The target is 3-deoxy-D-manno-octulosonate 8-phosphate phosphatase KdsC, from Gammaproteobacteria.

Target sequence: MAMQLPPIDVQNLRLMAFDVDGVMTDGRLLFGPNGEELKVFNTLDGHGLKKLAASGVTLAIITGRNSPMVAKRAADLGIKHVIQGREDKGVALEALADSLNMRASETGYAGDDEPDVSALLWAQLSFAPNNAHDCAKNAANHITVRRGGEGAVREICDAILALRSPA

Starting minibinder sequence: MSDEMLRRKTEALLEKFYEALAAGKITGEQRAYVERKVAEIEKLVREGDLAEAFNRVKSLAYMPGLAEYINQ

The two are predicted to dock like this:
Amino acid sequence: MAMQLPPIDVQNLRLMAFDVDGVMTDGRLLFGPNGEELKVFNTLDGHGLKKLAASGVTLAIITGRNSPMVAKRAADLGIKHVIQGREDKGVALEALADSLNMRASETGYAGDDEPDVSALLWAQLSFAPNNAHDCAKNAANHITVRRGGEGAVREICDAILALRSPA
Amino acid sequence: MSDEMLRRKTEALLEKFYEALAAGKITGEQRAYVERKVAEIEKLVREGDLAEAFNRVKSLAYMPGLAEYINQ
């Protein structure tokens, strides 16, 4: 069943920010002797993100971890706004939006866990992947059919693009 | 949600912030932050920008360290 997004919220969307772990990934961490060594991203998501950016939406990443893999993935996708090491997702999202002269009513957010709740509530258009914690699902306006790391981000991008592009 | 409902819910949450501030439950740098954000939200309400005001106040109410005072 496709998400039913409010057309006005999609039309007003200028900024779409994403958590990484549990949203762009399935939430598992691949640990070795030096800590987290790999992340598994999904190519469906990457394609969707490029299309969403091409439509004029500013993309951002806000993550509680500090990972060179996230920086590399963002660079490969052309995502210029990467905020790492921040557990206070709502504060970070609001500060980013303010710096871009963008409002909560023009902002979207996708998150999966307790640190994301204030950002999910702040953003007008908010999403939780199907495998998100209940606290994020309860805070988000929309829940994806697909799981984090398994196309949830692509699903979000496709749903937004369906309403931004005249048929 | 109607403008009437958005205003009512926003003002109810703002009142909880004022009560917490008056009771001295929010201190230090967090107090200054909350005071600034509440003032911004009140300005939005006065200007009739009720959806924006509501989004901001509900997010503020769920921030770590504030939820226990506001959402009880």
């Amino acid at each position: 069943m496709a998400m039913q997004l409010p057309p006005i919220d999609v039309q007003n969307l200028r900024l779409m920010a994403f958590d990484v772990d549990g949203v762009m990934t399935d939430g598992r961490l691949l640990f070795g002797p030096n800590g987290e060594e790999l992340k598994v991203f999904n190519t469906l998501d990457g394609h969707g993100l490029k299309k969403l950016a091409a439509s004029g939406v500013t993309l951002a990443i806000i993550t509680g971890r500090n990972s060179p893999m996230v920086a590399k993935r963002a660079a490969d996708l052309g995502i210029k706004h990467v905020i790492q090491g921040r557990e206070d997702k709502g504060v970070a999202l609001e500060a980013l939006a303010d710096s871009l002269n963008m409002r909560a009513s023009e902002t979207g957010y996708a998150g999966d866990d307790e640190p994301d709740v204030s950002a999910l509530l702040w953003a007008q258009l908010s999403f939780a992947p199907n495998n998100a914690h209940d606290c994020a699902k309860n805070a988000a306006n929309h829940i994806t059919v697909r799981r984090g790391g398994e196309g949830a981000v692509r699903e979000i991008c496709d749903a937004i693009l369906a309403l931004r592009s005249p048929a | 949600m109607s403008d009437e409902m958005l205003r009512r819910k926003t003002e109810a949450l703002l009142e909880k912030f004022y009560e917490a501030l008056a009771a001295g439950k929010i201190t230090g740098e967090q107090r200054a932050y909350v005071e600034r954000k509440v003032a911004e939200i009140e300005k939005l309400v006065r200007e009739g920008d009720l959806a924006e005001a509501f989004n901001r106040v509900k997010s503020l109410a769920y921030m770590p360290g504030l939820a226990e005072y506001i959402n009880q």

Every structure and outcome here is a computational prediction, and none has been measured in an experiment.

## Trial 1

What happens when the starting binder receives L6K in helix 1, V34A in helix 2 and A51Q in helix 3?

Result: The variant far outperforms the start in silico and becomes the current lead. A51 has no stable contact, whereas the longer Q51 rests against target Q124. Positions 6 and 34 do not engage the target before or after. Elsewhere, binder M63 gains packing with target G90, and binder K58 loses its packing with target L121. The new glutamine contact may help, but no single mutation can be credited.

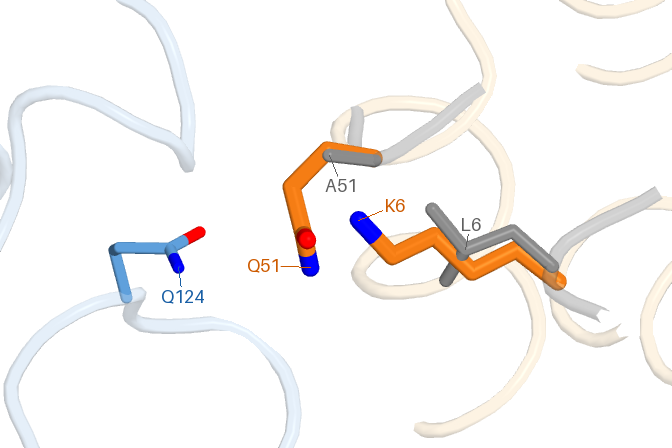
A51Q and L6K are shown with target Q124, with old side chains in gray, new ones in orange and target residues in blue. In every panel, a dashed line is a polar contact in that particular model; the description keeps to bonds found in a majority of the models.

## Trial 2

How does the current lead respond to N55D and R56L, neighbors in helix 3?

Result: It ranks far lower, so neither mutation is kept. Binder N55 hydrogen-bonds to target Q124, and binder R56 forms a salt bridge with target E94. The variant docks differently, with D55 against target L121 and L56 only grazing it. Losing both polar links probably costs more than this packing returns.

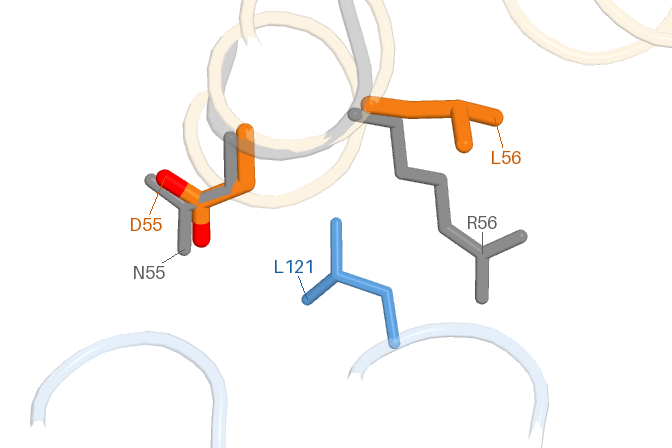
N55D and R56L are shown with target L121, the old binder superimposed on the new pose.

## Trial 3

What follows from K37R in helix 2 together with S59F and M63K in helix 3?

Result: These mutations are predicted to weaken binding greatly and are discarded. In the current lead, K37 pairs with target E94, S59 hydrogen-bonds to the backbone of target S118 while touching W122, and M63 lies against target G90 and V91. The variant cannot be placed reliably, so its contacts are unknown. Phenylalanine may be too large for the serine's space, and it has no hydroxyl to keep the hydrogen bond.

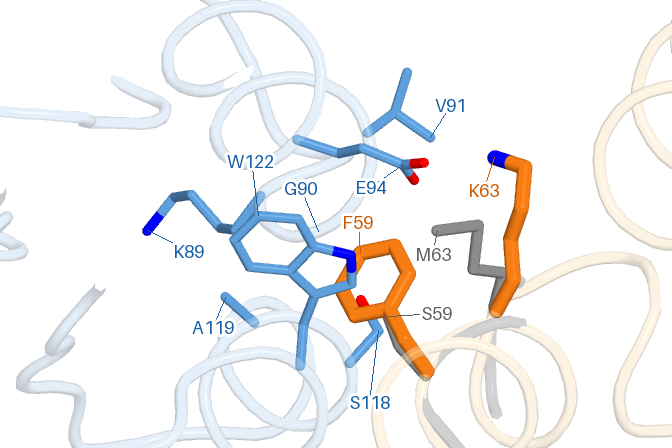
S59F and M63K are overlaid on the earlier pose, with target K89, G90, V91, E94, S118, A119 and W122.

## Trial 4

How does the binder fare with K37H in helix 2 and E52M and R56H in helix 3?

Result: It is a far poorer predicted binder, and the current lead stands. Binder E52 forms a salt bridge with target R103, packs against R103 and A104, and hydrogen-bonds to the backbone of A104 and S105 and to the S105 side chain. Methionine cannot reproduce this carboxylate network. The histidines, mostly neutral, are also unlikely to replace the salt bridges from binder K37 and R56 to target E94. Together these losses could explain why no dependable pose emerges.

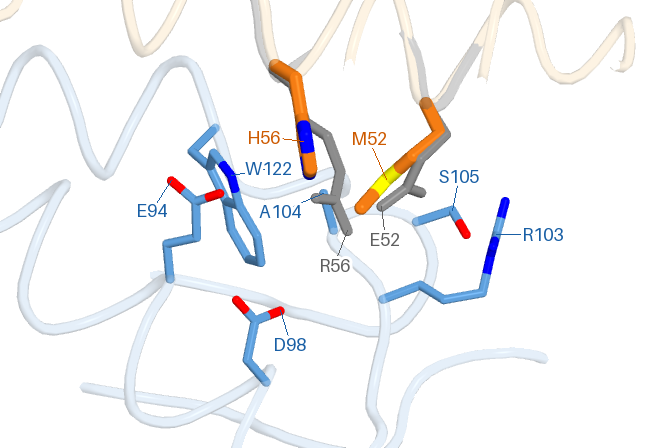
E52M and R56H are overlaid on the earlier pose, with target E94, D98, R103, A104, S105 and W122.

## Trial 5

What is the effect of N55L, R56M and S59T, all in helix 3?

Result: The set is predicted to destabilize the complex severely and is dropped. The variant has no well-defined position on the target. Leucine cannot supply the hydrogen bond from binder N55 to target Q124, and methionine lacks the charge that pairs binder R56 with target E94. Threonine keeps a hydroxyl at 59, but the effect of its extra methyl cannot be separated from those losses.

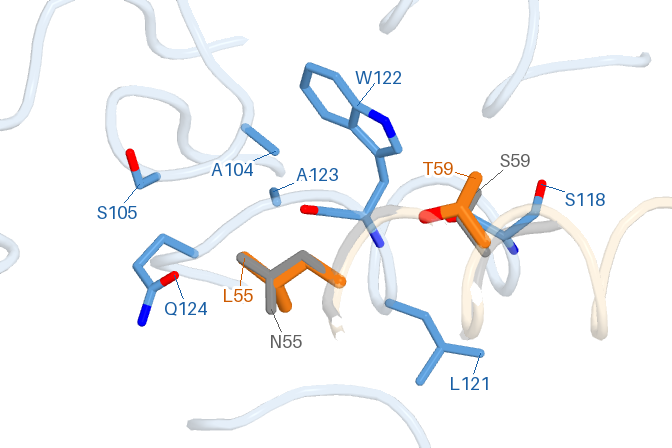
N55L and S59T are overlaid on the earlier pose, with target residues including S118, W122 and Q124.

## Trial 6

Where does the binder rank with Y33E and E40Q in helix 2 and D49E in the following loop?

Result: It ranks far lower, and the current lead is retained. Binder Y33 leans on target V91, E40 sits near the like-charged target E94, and D49 forms a salt bridge with target R103. The variant's placement is uncertain. Neutralizing E40 should ease repulsion, so likelier causes are a charge replacing the ring beside V91, or a longer acid fitting R103 less well.

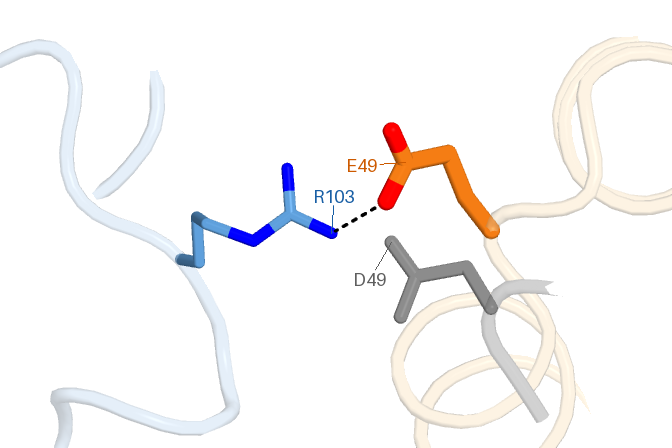
D49E is shown with target R103.

## Trial 7

What do E52K, R56F and K58L in helix 3 do to the design?

Result: The variant underperforms in silico and is set aside. It adopts another pose, in which K52 lies against target L121 and F56 against target S118 and L121. The network from binder E52 to target R103, A104 and S105 is gone, as is the salt bridge from binder R56 to target E94. L58 loses even the faint touch that lysine has with L121. The new packing apparently does not compensate.

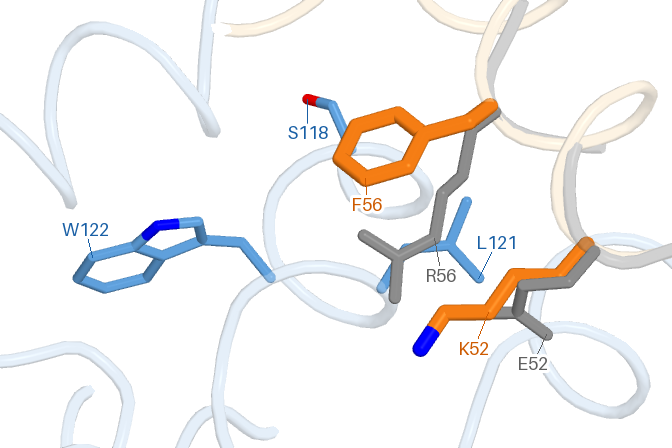
E52K and R56F are shown with target S118, L121 and W122, the old binder superimposed on the new pose.

## Trial 8

How does a variant carrying E52R, N55S and Y62V in helix 3 compare with the current lead?

Result: Predicted binding is much weaker, so the mutations are not adopted. No trustworthy arrangement of the complex is found. In the existing pose, R52 would face the like-charged target R103, and S55 might fall short of target Q124. Valine would also offer less surface than the Y62 ring, which covers the hydrophobic target residues V117 and L121.

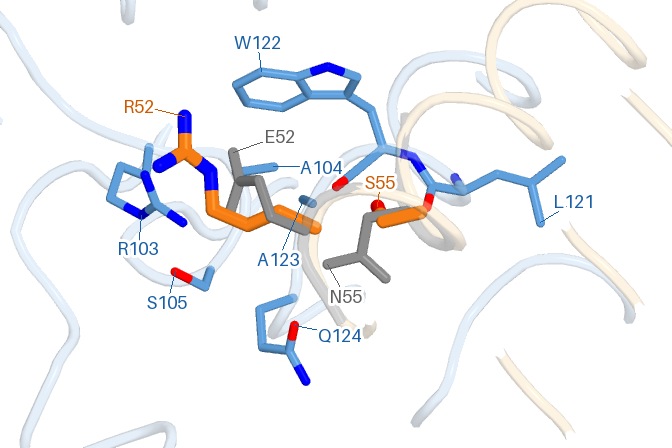
E52R and N55S are overlaid on the earlier pose, with target residues including R103, A104, S105 and Q124.

## Trial 9

What if E52R is paired with N55E, about one turn along helix 3?

Result: This pair ranks far below the current lead and is rejected. The variant has no clear docking position. Charge reversal at 52 again removes the carboxylate that suits target R103 and the nearby backbone, while E55 swaps the amide facing target Q124 for an acid. E52R is a plausible shared cause here and in trial 8, although position 55 changes in both.

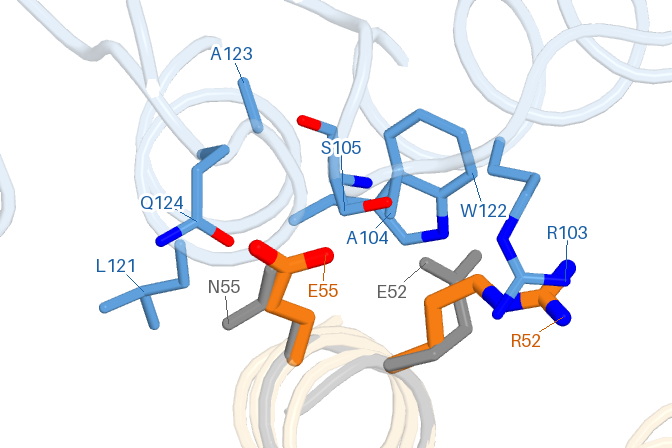
E52R and N55E are overlaid on the earlier pose, with target residues including R103, A104, S105 and Q124.

## Trial 10

What comes of A32E and K37E in helix 2 with N55R in helix 3?

Result: The combination is predicted to destabilize the complex greatly and is not carried forward. Its geometry is unresolved. Binder A32 has no lasting contact to lose, but K37E would turn attraction to target E94 into repulsion. N55R also replaces the compact partner of target Q124 with a long, charged side chain that may fit poorly.

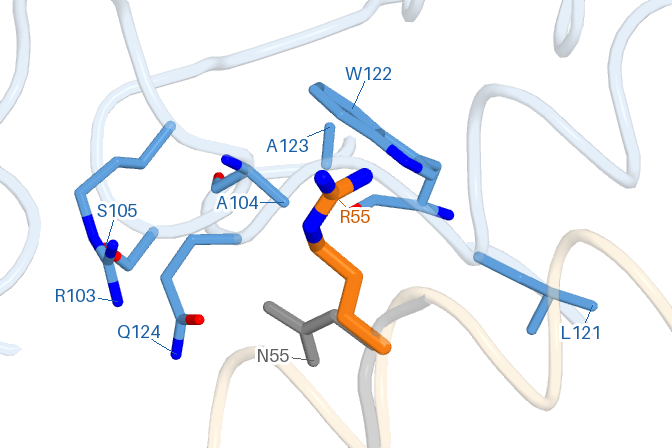
N55R is overlaid on the earlier pose, with target residues including R103, L121, W122 and Q124.

## Trial 11

How do V45I in helix 2 and N55R and S59E in helix 3 affect the prediction?

Result: They make a much poorer predicted binder, leaving the current lead in place. Binder V45 makes no regular target contact, and the variant gives no credible pose to inspect. Glutamate at 59 would bring bulk and charge beside target W122, and could not donate a hydrogen bond to the S118 backbone as serine can. R55 may again disturb the link to target Q124.

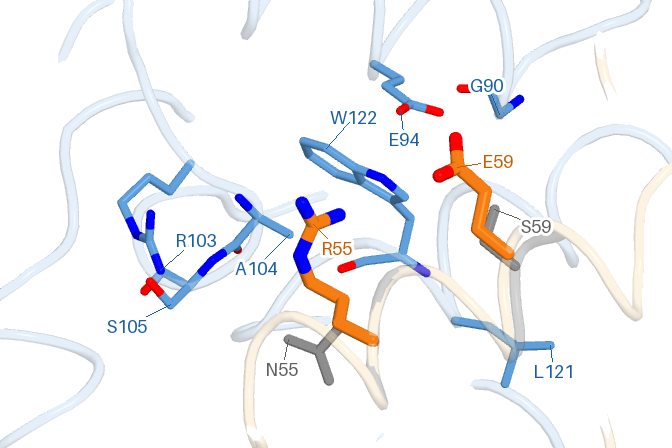
S59E and N55R are overlaid on the earlier pose, with target residues including E94, R103, L121 and W122.

## Trial 12

What happens with K37R in helix 2 and S59H in helix 3?

Result: The design underperforms by a wide margin in silico and is discarded. It cannot be positioned with confidence. Arginine preserves the charge that binder K37 presents to target E94, so suspicion falls more on the histidine ring crowding target S118 and W122. However, K37R also accompanies S59F in trial 3, and it cannot be ruled out.

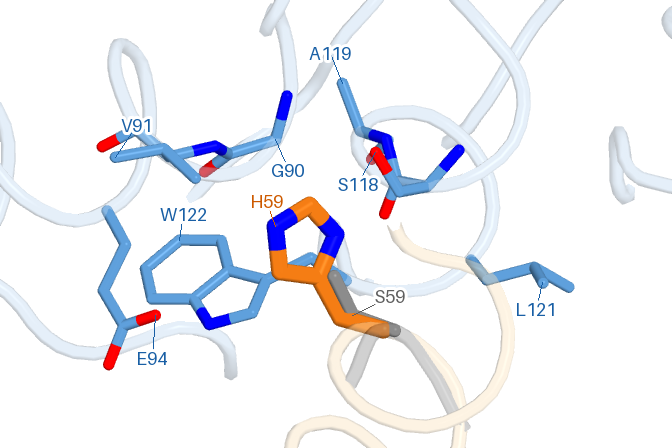
S59H is overlaid on the earlier pose, with target residues including S118, A119, L121 and W122.

## Trial 13

Where do M5E in helix 1 and F54W and M63E in helix 3 leave the design?

Result: It ranks higher and becomes the current lead, carrying all three mutations. Positions 5 and 54 have no persistent target contact in either form. E63 gives up methionine's packing on target G90 and V91 and sits near target E94, a seemingly unfavorable pairing of like charges. Meanwhile, binder R56 gains a salt bridge with target D98 and packing with W122, and binder K58 regains packing with target L121. These indirect gains may explain the outcome, but which mutation produces them is unclear.

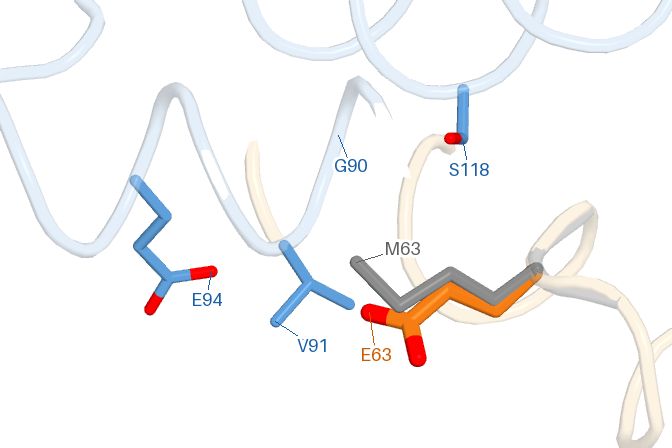
M63E is shown with target G90, V91, E94 and S118.

## Trial 14

What is the outcome of E40K in helix 2 with P64Q in helix 3?

Result: The pair is predicted to strengthen binding, and this variant takes over as the current lead. Binder E40 lies near the negative target E94. K40 removes that like-charge pairing without forming a stable contact of its own, and neither residue at 64 engages the target. Binder K37 gains packing against E94, while binder E63 leaves the vicinity of E94 and settles against target S118. Less repulsion is a reasonable explanation, though replacing proline may also relax helix 3.

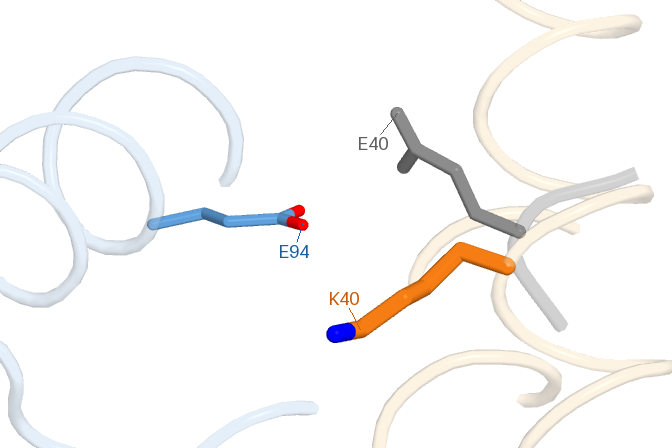
E40K is shown with target E94.

## Trial 15

How does the current lead respond to A23S in helix 1 and Q51A in helix 3?

Result: Its rank is essentially unchanged, and the mutations are not kept. Position 23 holds no steady contact either way. Restoring alanine at 51 removes the packing against target Q124 at no evident cost. That contact therefore seems dispensable in this background, which cautions against crediting it with the gain in trial 1.

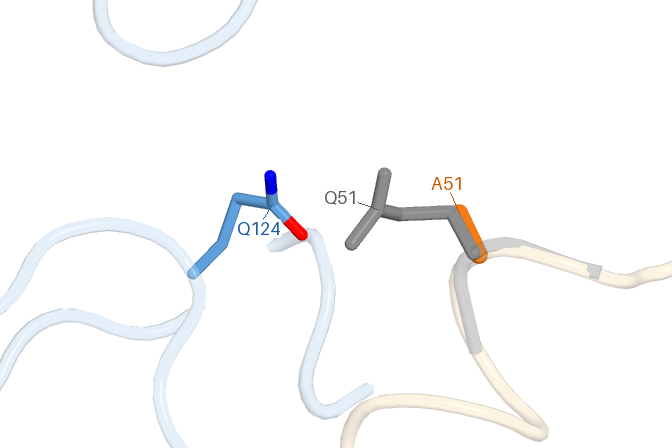
Q51A is shown with target Q124.

## Trial 16

What do K37S in helix 2 and E52I in helix 3 do together?

Result: They are predicted to weaken binding sharply, so the current lead stays. The salt bridges from these positions to target E94 and R103 disappear, along with the hydrogen bonds of binder E52. The binder shifts to a different pose, with S37 hydrogen-bonded to target Q124 and I52 against target G90, V91 and W122. Isoleucine finds nonpolar partners, but these appear to be a poor substitute for the charged anchors.

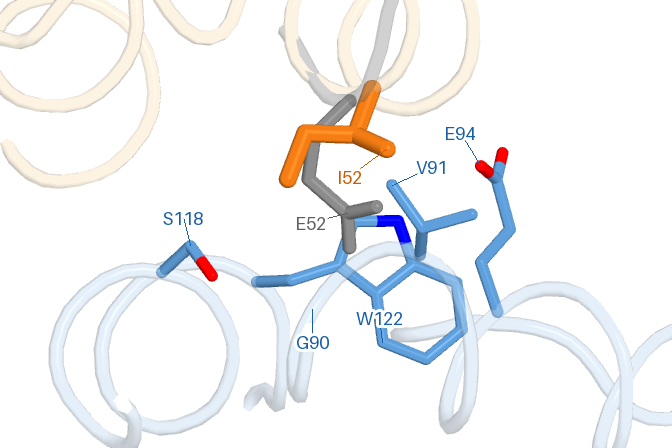
E52I is shown with target G90, V91, E94, S118 and W122, the old binder superimposed on the new pose.

## Trial 17

How does the binder fare when E52N, K58Q and E63Q put neutral amides along helix 3?

Result: It ranks far lower, and the mutations are dropped. No reliable pose is obtained. N52 can form hydrogen bonds, but it is shorter than glutamate and cannot make the salt bridge to target R103. In the current lead, K58 packs against target L121 and hydrogen-bonds to its backbone, while E63 hydrogen-bonds to the backbone of target V91 and touches S118. Disturbing these contacts may add to the loss.

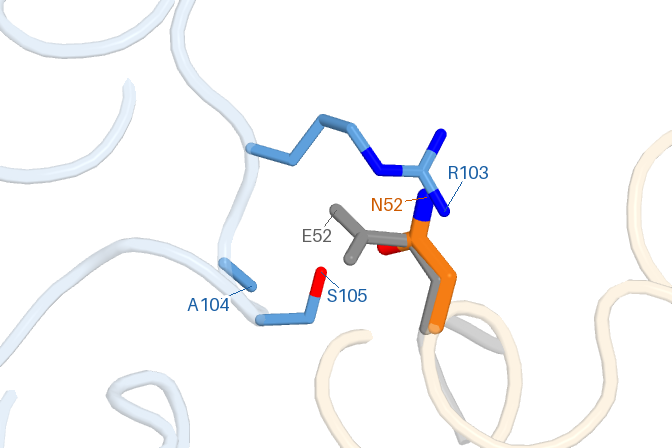
E52N is overlaid on the earlier pose, with target R103, A104 and S105.

## The overall best design

The design from trial 14 is the best overall and a far better predicted binder than the start. It carries M5E, L6K, V34A, E40K, A51Q, F54W, M63E and P64Q, and its interface is modelled with confidence.

Final sequence: MSDEEKRRKTEALLEKFYEALAAGKITGEQRAYAERKVAKIEKLVREGDLQEAWNRVKSLAYEQGLAEYINQ

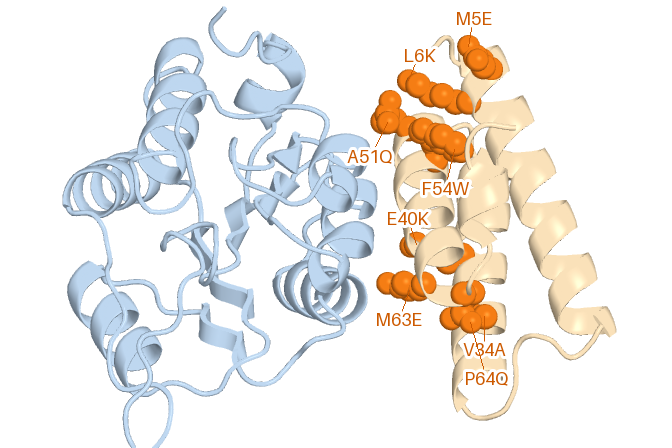
The whole final complex shows the target in pale blue and the binder in pale orange, with side chains that differ from the start as orange spheres.

The predictions favor an interface carried mainly by binder helix 3, though every trial combines mutations, so individual roles are inferred. Glutamate at 52 appears central, engaging target R103, A104 and S105, with binder D49 offering R103 a second acid. Target E94 is best met by positive side chains, binder K37 and R56, and preferably no acid at 40.

Further along helix 3, the favored binder has an asparagine at 55 for target Q124 and a small serine at 59 for the S118 backbone beside W122. The binder's aromatic Y62 covers target V117 and L121, its K58 also rests on L121, and its E63 reaches the V91 backbone. Position 51 accepts either glutamine or alanine.

The predictions argue against neutralizing or reversing the charges at binder positions 37, 52 and 56, replacing N55, enlarging S59, or trading polar anchors for hydrophobic packing. They favor keeping that core intact and varying the residues around it.